The target is a BrnT family toxin from the Rhizobium/Agrobacterium group.

Target sequence: MRKHGVGFQTAIRIFENAVLSWVDERAAYGELRHHTIGQIEGVVFLAVIHTDRAGKIRLISARPANRRERKRYDEEIRKRVEP

Starting antibody Fv, with heavy (H:) and light (L:) chains each numbered sequentially and target residues left unprefixed: VH: DVQLQESGPSLVKPSQTLSLTCSVTGDSIENYHWSWIRKFPGNRLEYMGFVSLNGNTNYNPSLKSRISITRDTSKNQYYLDLNSVTTEDTATYYCANSYLYYWGQGTLVTVSA VL: DIVLTQSPATLSVTPGNSVSLSCRASQSVSNNLHWYQQKSHESPRLLIKYVKYRVSGIPSRFSGSGSGTDFTLSINSVETEDFGMYFCQQNIFNLITFGGGTKLEIK

Backbone model:
Amino acid sequence: MRKHGVGFQTAIRIFENAVLSWVDERAAYGELRHHTIGQIEGVVFLAVIHTDRAGKIRLISARPANRRERKRYDEEIRKRVEP
Amino acid sequence: DVQLQESGPSLVKPSQTLSLTCSVTGDSIENYHWSWIRKFPGNRLEYMGFVSLNGNTNYNPSLKSRISITRDTSKNQYYLDLNSVTTEDTATYYCANSYLYYWGQGTLVTVSA
Amino acid sequence: DIVLTQSPATLSVTPGNSVSLSCRASQSVSNNLHWYQQKSHESPRLLIKYVKYRVSGIPSRFSGSGSGTDFTLSINSVETEDFGMYFCQQNIFNLITFGGGTKLEIK
Repeated sequence: MRKHGVGFQTAIRIFENAVLSWVDERAAYGELRHHTIGQIEGVVFLAVIHTDRAGKIRLISARPANRRERKRYDEEIRKRVEP
Repeated sequence: DVQLQESGPSLVKPSQTLSLTCSVTGDSIENYHWSWIRKFPGNRLEYMGFVSLNGNTNYNPSLKSRISITRDTSKNQYYLDLNSVTTEDTATYYCANSYLYYWGQGTLVTVSA
Repeated sequence: DIVLTQSPATLSVTPGNSVSLSCRASQSVSNNLHWYQQKSHESPRLLIKYVKYRVSGIPSRFSGSGSGTDFTLSINSVETEDFGMYFCQQNIFNLITFGGGTKLEIK
């Protein structure tokens, strides 16, 4: 458990809402690492690195999303609302 | 090795509530999100919604006024309730886990007077 | 909603030949595009996640490509066990939708 990171019990809540995810291809022939930007109640934006094993999500790290990440999330959600 | 099995009535009358159970073996339902999907005649698939590993729900907006997905962790089961059904709700109903890796076998529910 | 349009609706092929199945999205789904197979009287089976990553146990004759709005599932040297329905599925922002499907049948 990281002393200074966002707690995983809190971070896992982003997966209940809309998330923007992509895979990290830099990992060698191991499990795919997913980079996910999400939010809790529209206020707390997190950047999470995780893997999944057939639908079981395993968090690796969680931190507040930076400005570029929040901007990207907002831009992608706007595209879905404005066809 | 996770396995899912749908159960419930195969025939429901219009205006009633369609109620289905998904029984899960091989892992705890607390480890996944749990989804319901249905396939209409003509092979169209519709994602209905999920209940999260924390018990919170997220529903397809088209169903939001009629759908309830709940779970019972002591029985390792989760449930679909769909209110006020019409013949257009006739479909094969599937349960599935997070990201739809594991699916149940499906159960056909016919809505008919 | 993001609409996924699959073409062709039906694809007839002689076993041993190769085929490509198309999925087009009404808006970009980035790489959050997945492929399922459904044989008669069976449940859907996840074949490929995130455009190109085969799920464990899926034969290497299945491959995927594309990005954004235009995606392809390729089957090299089709085997008799491959006939059935194929669906694409997108999951951007947990707003899951499925394509209408392509039926792969024996010629």

Every structure and every verdict on binding here comes from computation rather than experiment.

The first candidate combines H:Y101I and L:K49L, and the predicted effect on binding, judged against the starting baseline, is a large reduction. H:Y101, in CDR-H3, hydrogen-bonds to D52 and lies against A54 and G55, while framework residue L:K49 only grazes L32. Isoleucine has no hydroxyl to offer D52, a plausible cost, but the candidate cannot be placed reliably on the target.

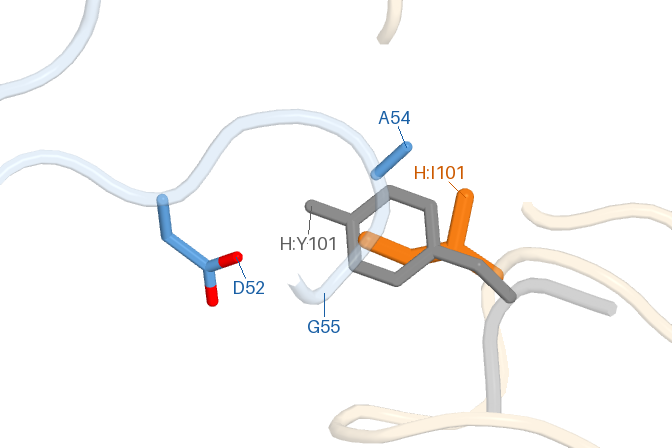
H:Y101I beside D52, A54 and G55, with the old side chain gray, the new one orange and target residues blue. Throughout, dashed lines are the polar contacts of just the one model drawn; the text goes by what most predictions agree on, which may be fewer bonds.

With H:S52A and L:N31Q, predicted affinity falls. In CDR-L1, the longer glutamine forms new hydrogen bonds to E25 and the V23 backbone. In CDR-H2, however, alanine lacks the hydroxyl that bonded to E16, and the bonds from H:N58 to the E16 backbone and L:N94 to the F15 backbone also disappear. The losses around E16 probably outweigh the gain.

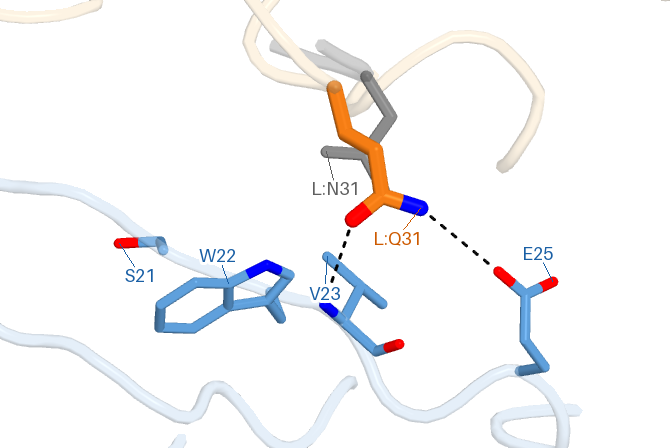
L:N31Q near S21, W22, V23 and E25.

If L:S28A and L:V29W are made, the baseline is expected to be roughly matched. Tryptophan gives a previously uninvolved CDR-L1 position contact with the helical residues E76 and I77. Meanwhile, position L:28 loses its backbone hydrogen bond to R80, and L:F93 comes away from L20. Gains and losses appear to cancel, and the baseline stays.

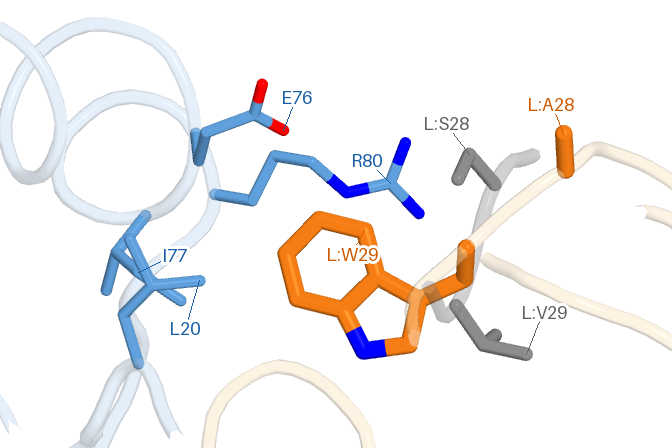
L:V29W and L:S28A with L20, E76, I77 and R80.

The pair L:Y53N and L:F93M is classed as about neutral for predicted affinity and is not adopted. Asparagine preserves the CDR-L2 contact with L32. In CDR-L3, methionine keeps the backbone hydrogen bond to V19 and the packing against L20, E76 and I77, adding A18, V19 and Y73 but giving up R80. A flexible hydrophobic chain seems able to replace the ring.

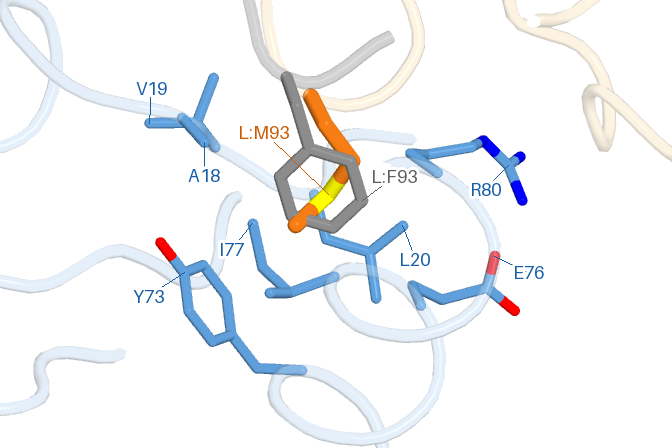
L:F93M among A18, V19, L20, Y73, E76, I77 and R80.

Substitutions H:Y32G and L:Q27Y prove unfavorable for predicted binding. Glycine removes the CDR-H1 ring that covered G55 and K56, and neighboring H:N31 also loses K56. The new tyrosine trades glutamine's packing against R80 for a glancing touch on K79. Both sites lose contact, so either could be responsible.

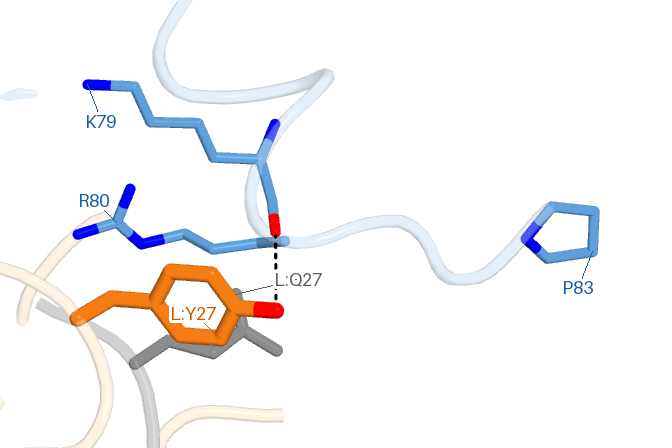
L:Q27Y near K79, R80 and P83.

The computed effect of L:Y53S with L:F93H is a reduction in binding. Serine scarcely reaches L32. Histidine contacts A18, I77 and R80 but loses L20, E76 and the backbone bond to V19, while L:N94 loses its bond to F15. A polar ring may suit this largely hydrophobic patch poorly.

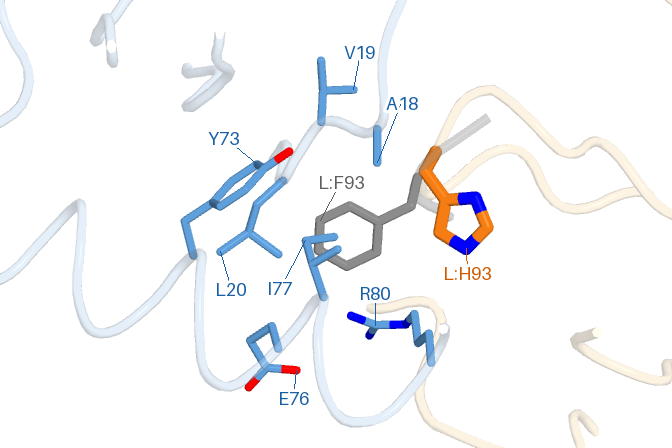
L:F93H with A18, V19, L20, E76, I77 and R80.

Where H:Y101I accompanies L:F93I, modelled affinity drops. H:I101 retains only A54, losing G55 and the bond to D52. L:I93 keeps I77 and R80 but loses L20, E76 and the V19 bond. Hydrophobicity alone may not suffice at L:93, where branching close to the backbone could hinder the fit.

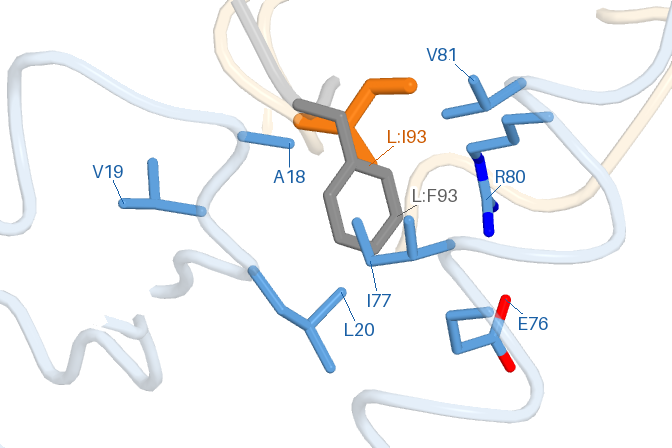
L:F93I with V19, L20, E76, I77 and R80.

Introducing H:Y101V and L:N94D leaves the baseline as much the better predicted binder. Valine cannot bond to D52. L:N94, in CDR-L3, bonds to the backbone of F15 and N17, and aspartate lacks its amide donor. These are plausible causes, although no dependable bound structure emerges to test them.

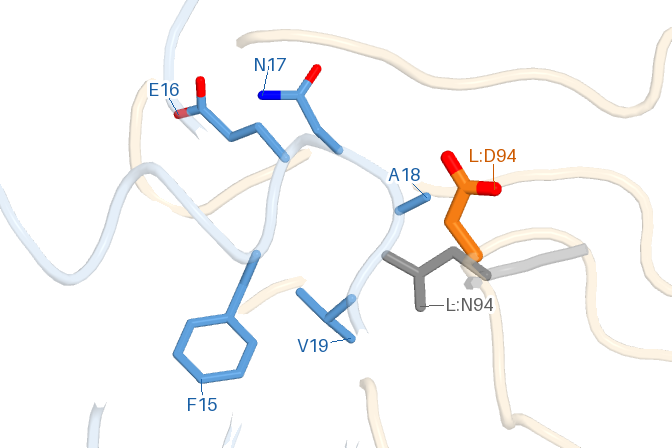
L:N94D beside the target segment from F15 to V19.

The candidate with L:Y50E and L:L95R ranks as affinity-enhancing in the prediction and becomes the baseline. In CDR-L2, tyrosine rested against the strand residues V23 and H34. Glutamate keeps V23 and hydrogen-bonds to H34, a natural partner for a carboxylate. Neither residue at L:95 makes steady contact, so the new bond is the visible explanation, though arginine could contribute indirectly.

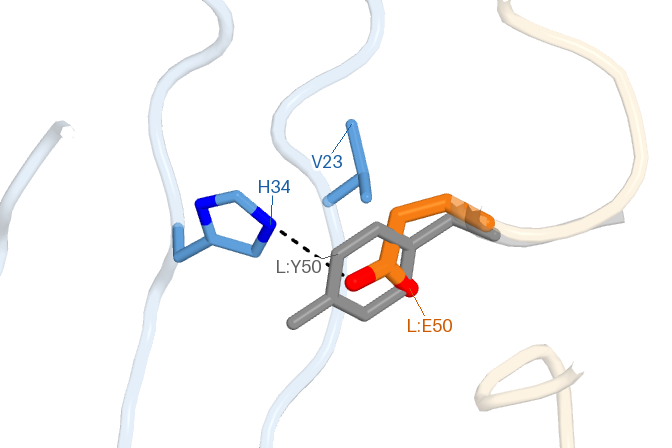
L:Y50E with V23 and H34.

Together, H:N97I and H:S98G are strongly unfavorable for computed binding. The original CDR-H3 residues hydrogen-bond to the backbone of the target loop, H:N97 at A54 and H:S98 at G55. Both replacements remove polar side chains, and glycine may also loosen CDR-H3. The binding mode becomes too uncertain to assign new contacts.

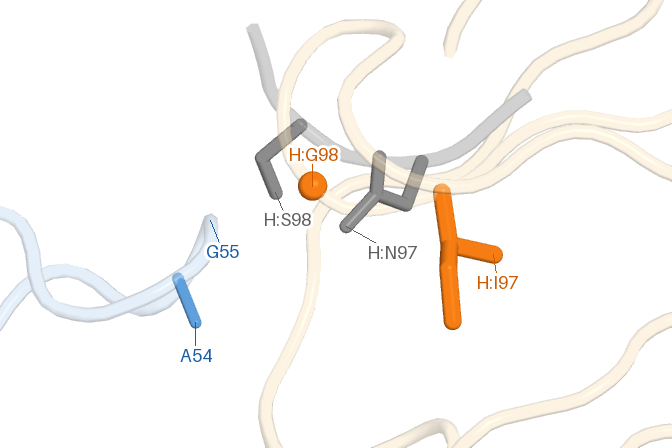
H:S98G and H:N97I beside A54 and G55.

The predicted effect of L:N31Q with L:F93L is an improvement, and both pass into the baseline. Glutamine again reaches E25 and the V23 backbone, where asparagine has no steady contact. Leucine gives up packing against V19 and Y73 but keeps A18, L20, E76, I77, R80 and the V19 backbone bond. L:K49 also settles against L32, and L:N94 against N17. Glutamine's bonds plausibly help now that H:S52 is intact, but neither substitution is tested alone.

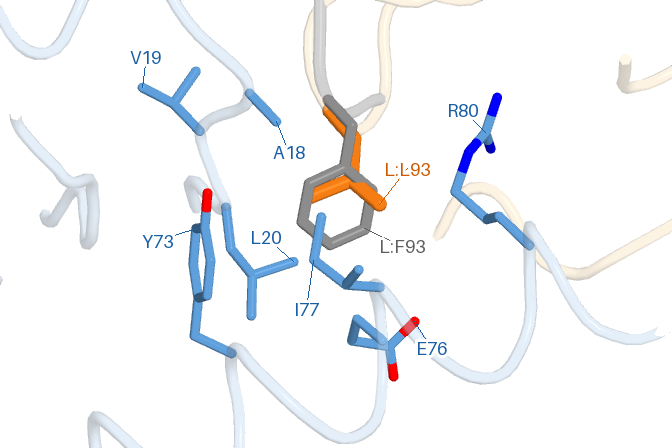
L:F93L among A18, V19, L20, Y73, E76, I77 and R80.

When H:Y101T and L:R95D are made, predicted affinity falls sharply. Threonine has a hydroxyl but lacks tyrosine's reach, and only brushes D52 and G55. The bonds from H:N97 and H:S98 to the target loop vanish too, suggesting that the ring supports its CDR-H3 neighbors. At L:95, the charge reverses and a marginal contact with R80 is lost.

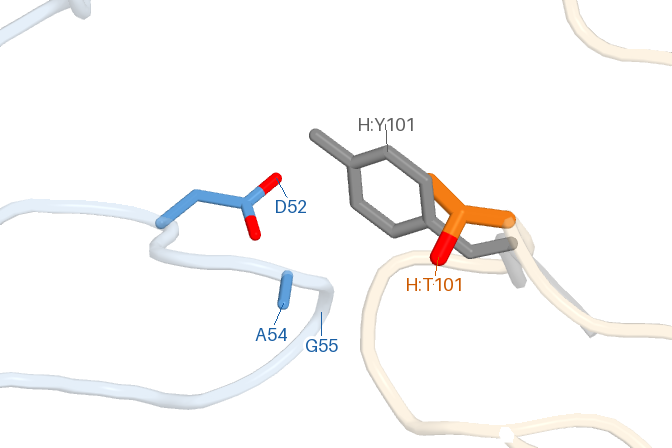
H:Y101T with D52, A54 and G55.

With H:Y32Q and H:S52D in place, the baseline is expected to bind far better than the candidate. Glutamine removes the aromatic surface over G55 and K56, while aspartate puts a negative charge where serine bonded to the acidic E16. Repulsion is a reasonable inference, but the complex cannot be modelled with confidence.

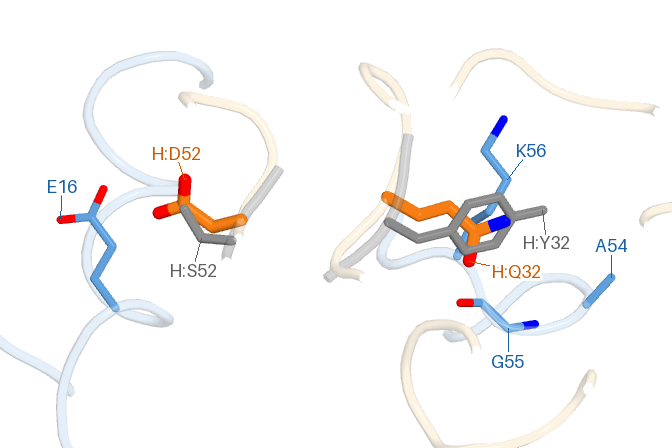
H:Y32Q and H:S52D with E16, A54, G55 and K56.

The combination of H:Y101A and L:N32D is classed as strongly affinity-reducing in the model. Alanine removes both the ring against A54 and G55 and the hydroxyl for D52. Aspartate adds charge at a CDR-L1 position that only skims S21. No reliable complex results, but the tyrosine has more contact to lose.

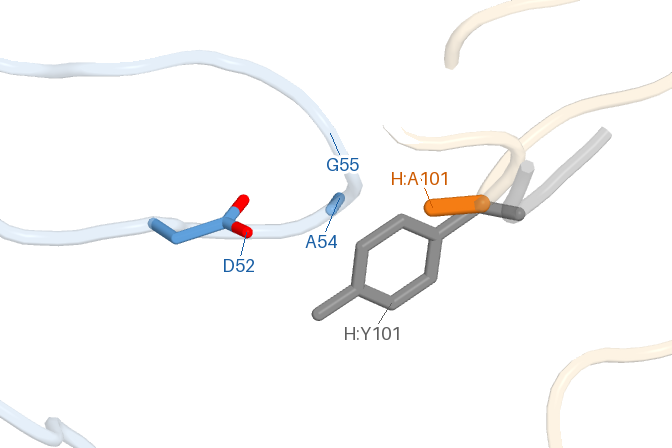
H:Y101A with D52, A54 and G55.

H:F50Q with H:S52K is highly unfavorable for predicted binding. Glutamine abandons the packing that phenylalanine made against E16. Lysine might seem a good partner for glutamate, yet it bonds to the E16 backbone and forms no salt bridge. H:N56 loses its bond to E16, H:H33 leaves F15 and H:L53 leaves I12, suggesting that the longer side chain crowds this site.

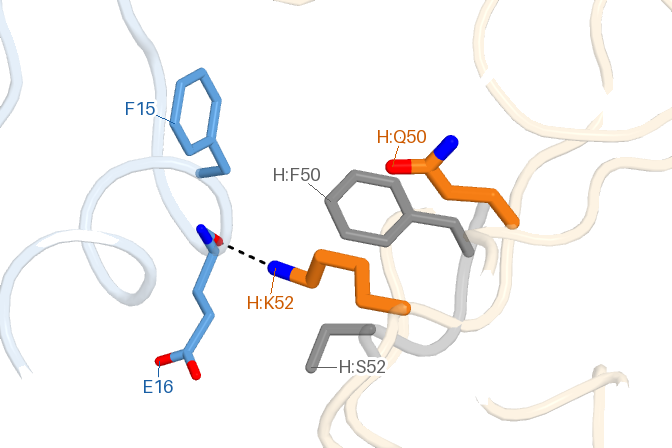
H:S52K and H:F50Q beside F15 and E16.

The modelled effect of H:Y102W with L:Q31I is a large reduction in binding. Tryptophan meets A54 in CDR-H3 just as tyrosine did. Isoleucine lies against W22 and V23 but cannot make glutamine's hydrogen bonds, and the contacts of L:K49 with L32, L:I92 with L20 and L:N94 with N17 lapse. The visible losses point toward L:31, though tryptophan's bulk may also matter.

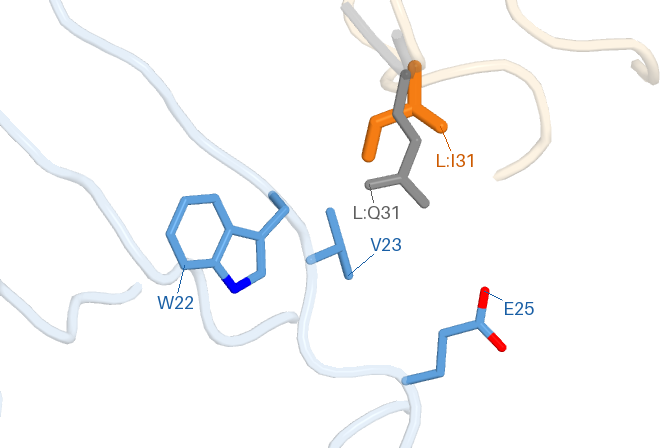
L:Q31I with W22, V23 and E25.

The best design carries L:N31Q, L:Y50E, L:F93L and L:L95R, with the heavy chain unchanged. It is predicted to bind far better than the starting antibody, through a confidently modelled interface.

Final sequence: VH: DVQLQESGPSLVKPSQTLSLTCSVTGDSIENYHWSWIRKFPGNRLEYMGFVSLNGNTNYNPSLKSRISITRDTSKNQYYLDLNSVTTEDTATYYCANSYLYYWGQGTLVTVSA VL: DIVLTQSPATLSVTPGNSVSLSCRASQSVSQNLHWYQQKSHESPRLLIKEVKYRVSGIPSRFSGSGSGTDFTLSINSVETEDFGMYFCQQNILNRITFGGGTKLEIK

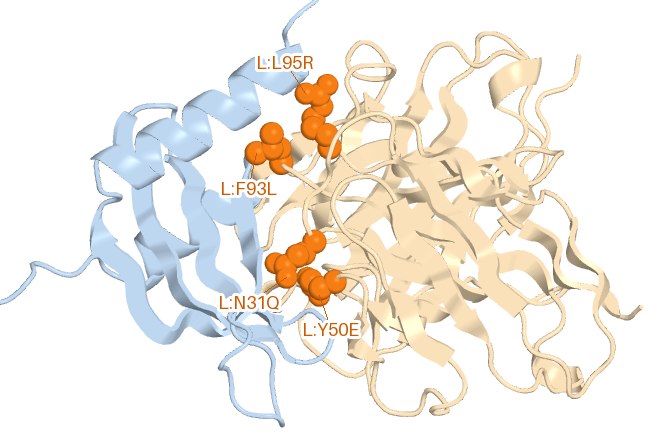
The whole final complex, with the target pale blue, the binder pale orange and side chains that differ from the start shown as orange spheres.

Against this target, the predictions favor preserving the heavy chain's hold on two regions. The helical residue E16 is best served by a small hydrogen-bond donor at H:52, flanked by H:F50, H:N54, H:N56 and H:N58; every candidate with alanine, aspartate or lysine at H:52 fares worse. The stretch from D52 to K56 favors tyrosines at H:101 and H:32, polar side chains at H:97 and H:98, and the salt bridge from H:D27 to K56. Shorter replacements for H:Y101 always accompany a predicted loss, although always alongside another substitution.

On the light chain, the predictions favor polar groups that reach the target's strands: glutamine at L:31 for E25 and the V23 backbone, and glutamate at L:50 for H34. They also favor retaining the amide of L:N94 and the lysine at L:49, which forms a salt bridge with D52 in the final model. The patch around L20 and I77 suits leucine, methionine or phenylalanine at L:93, with the backbone bond to V19 intact. Histidine or isoleucine there is best avoided, as is trading the hydrogen bonds of L:Q31 for hydrophobic contact.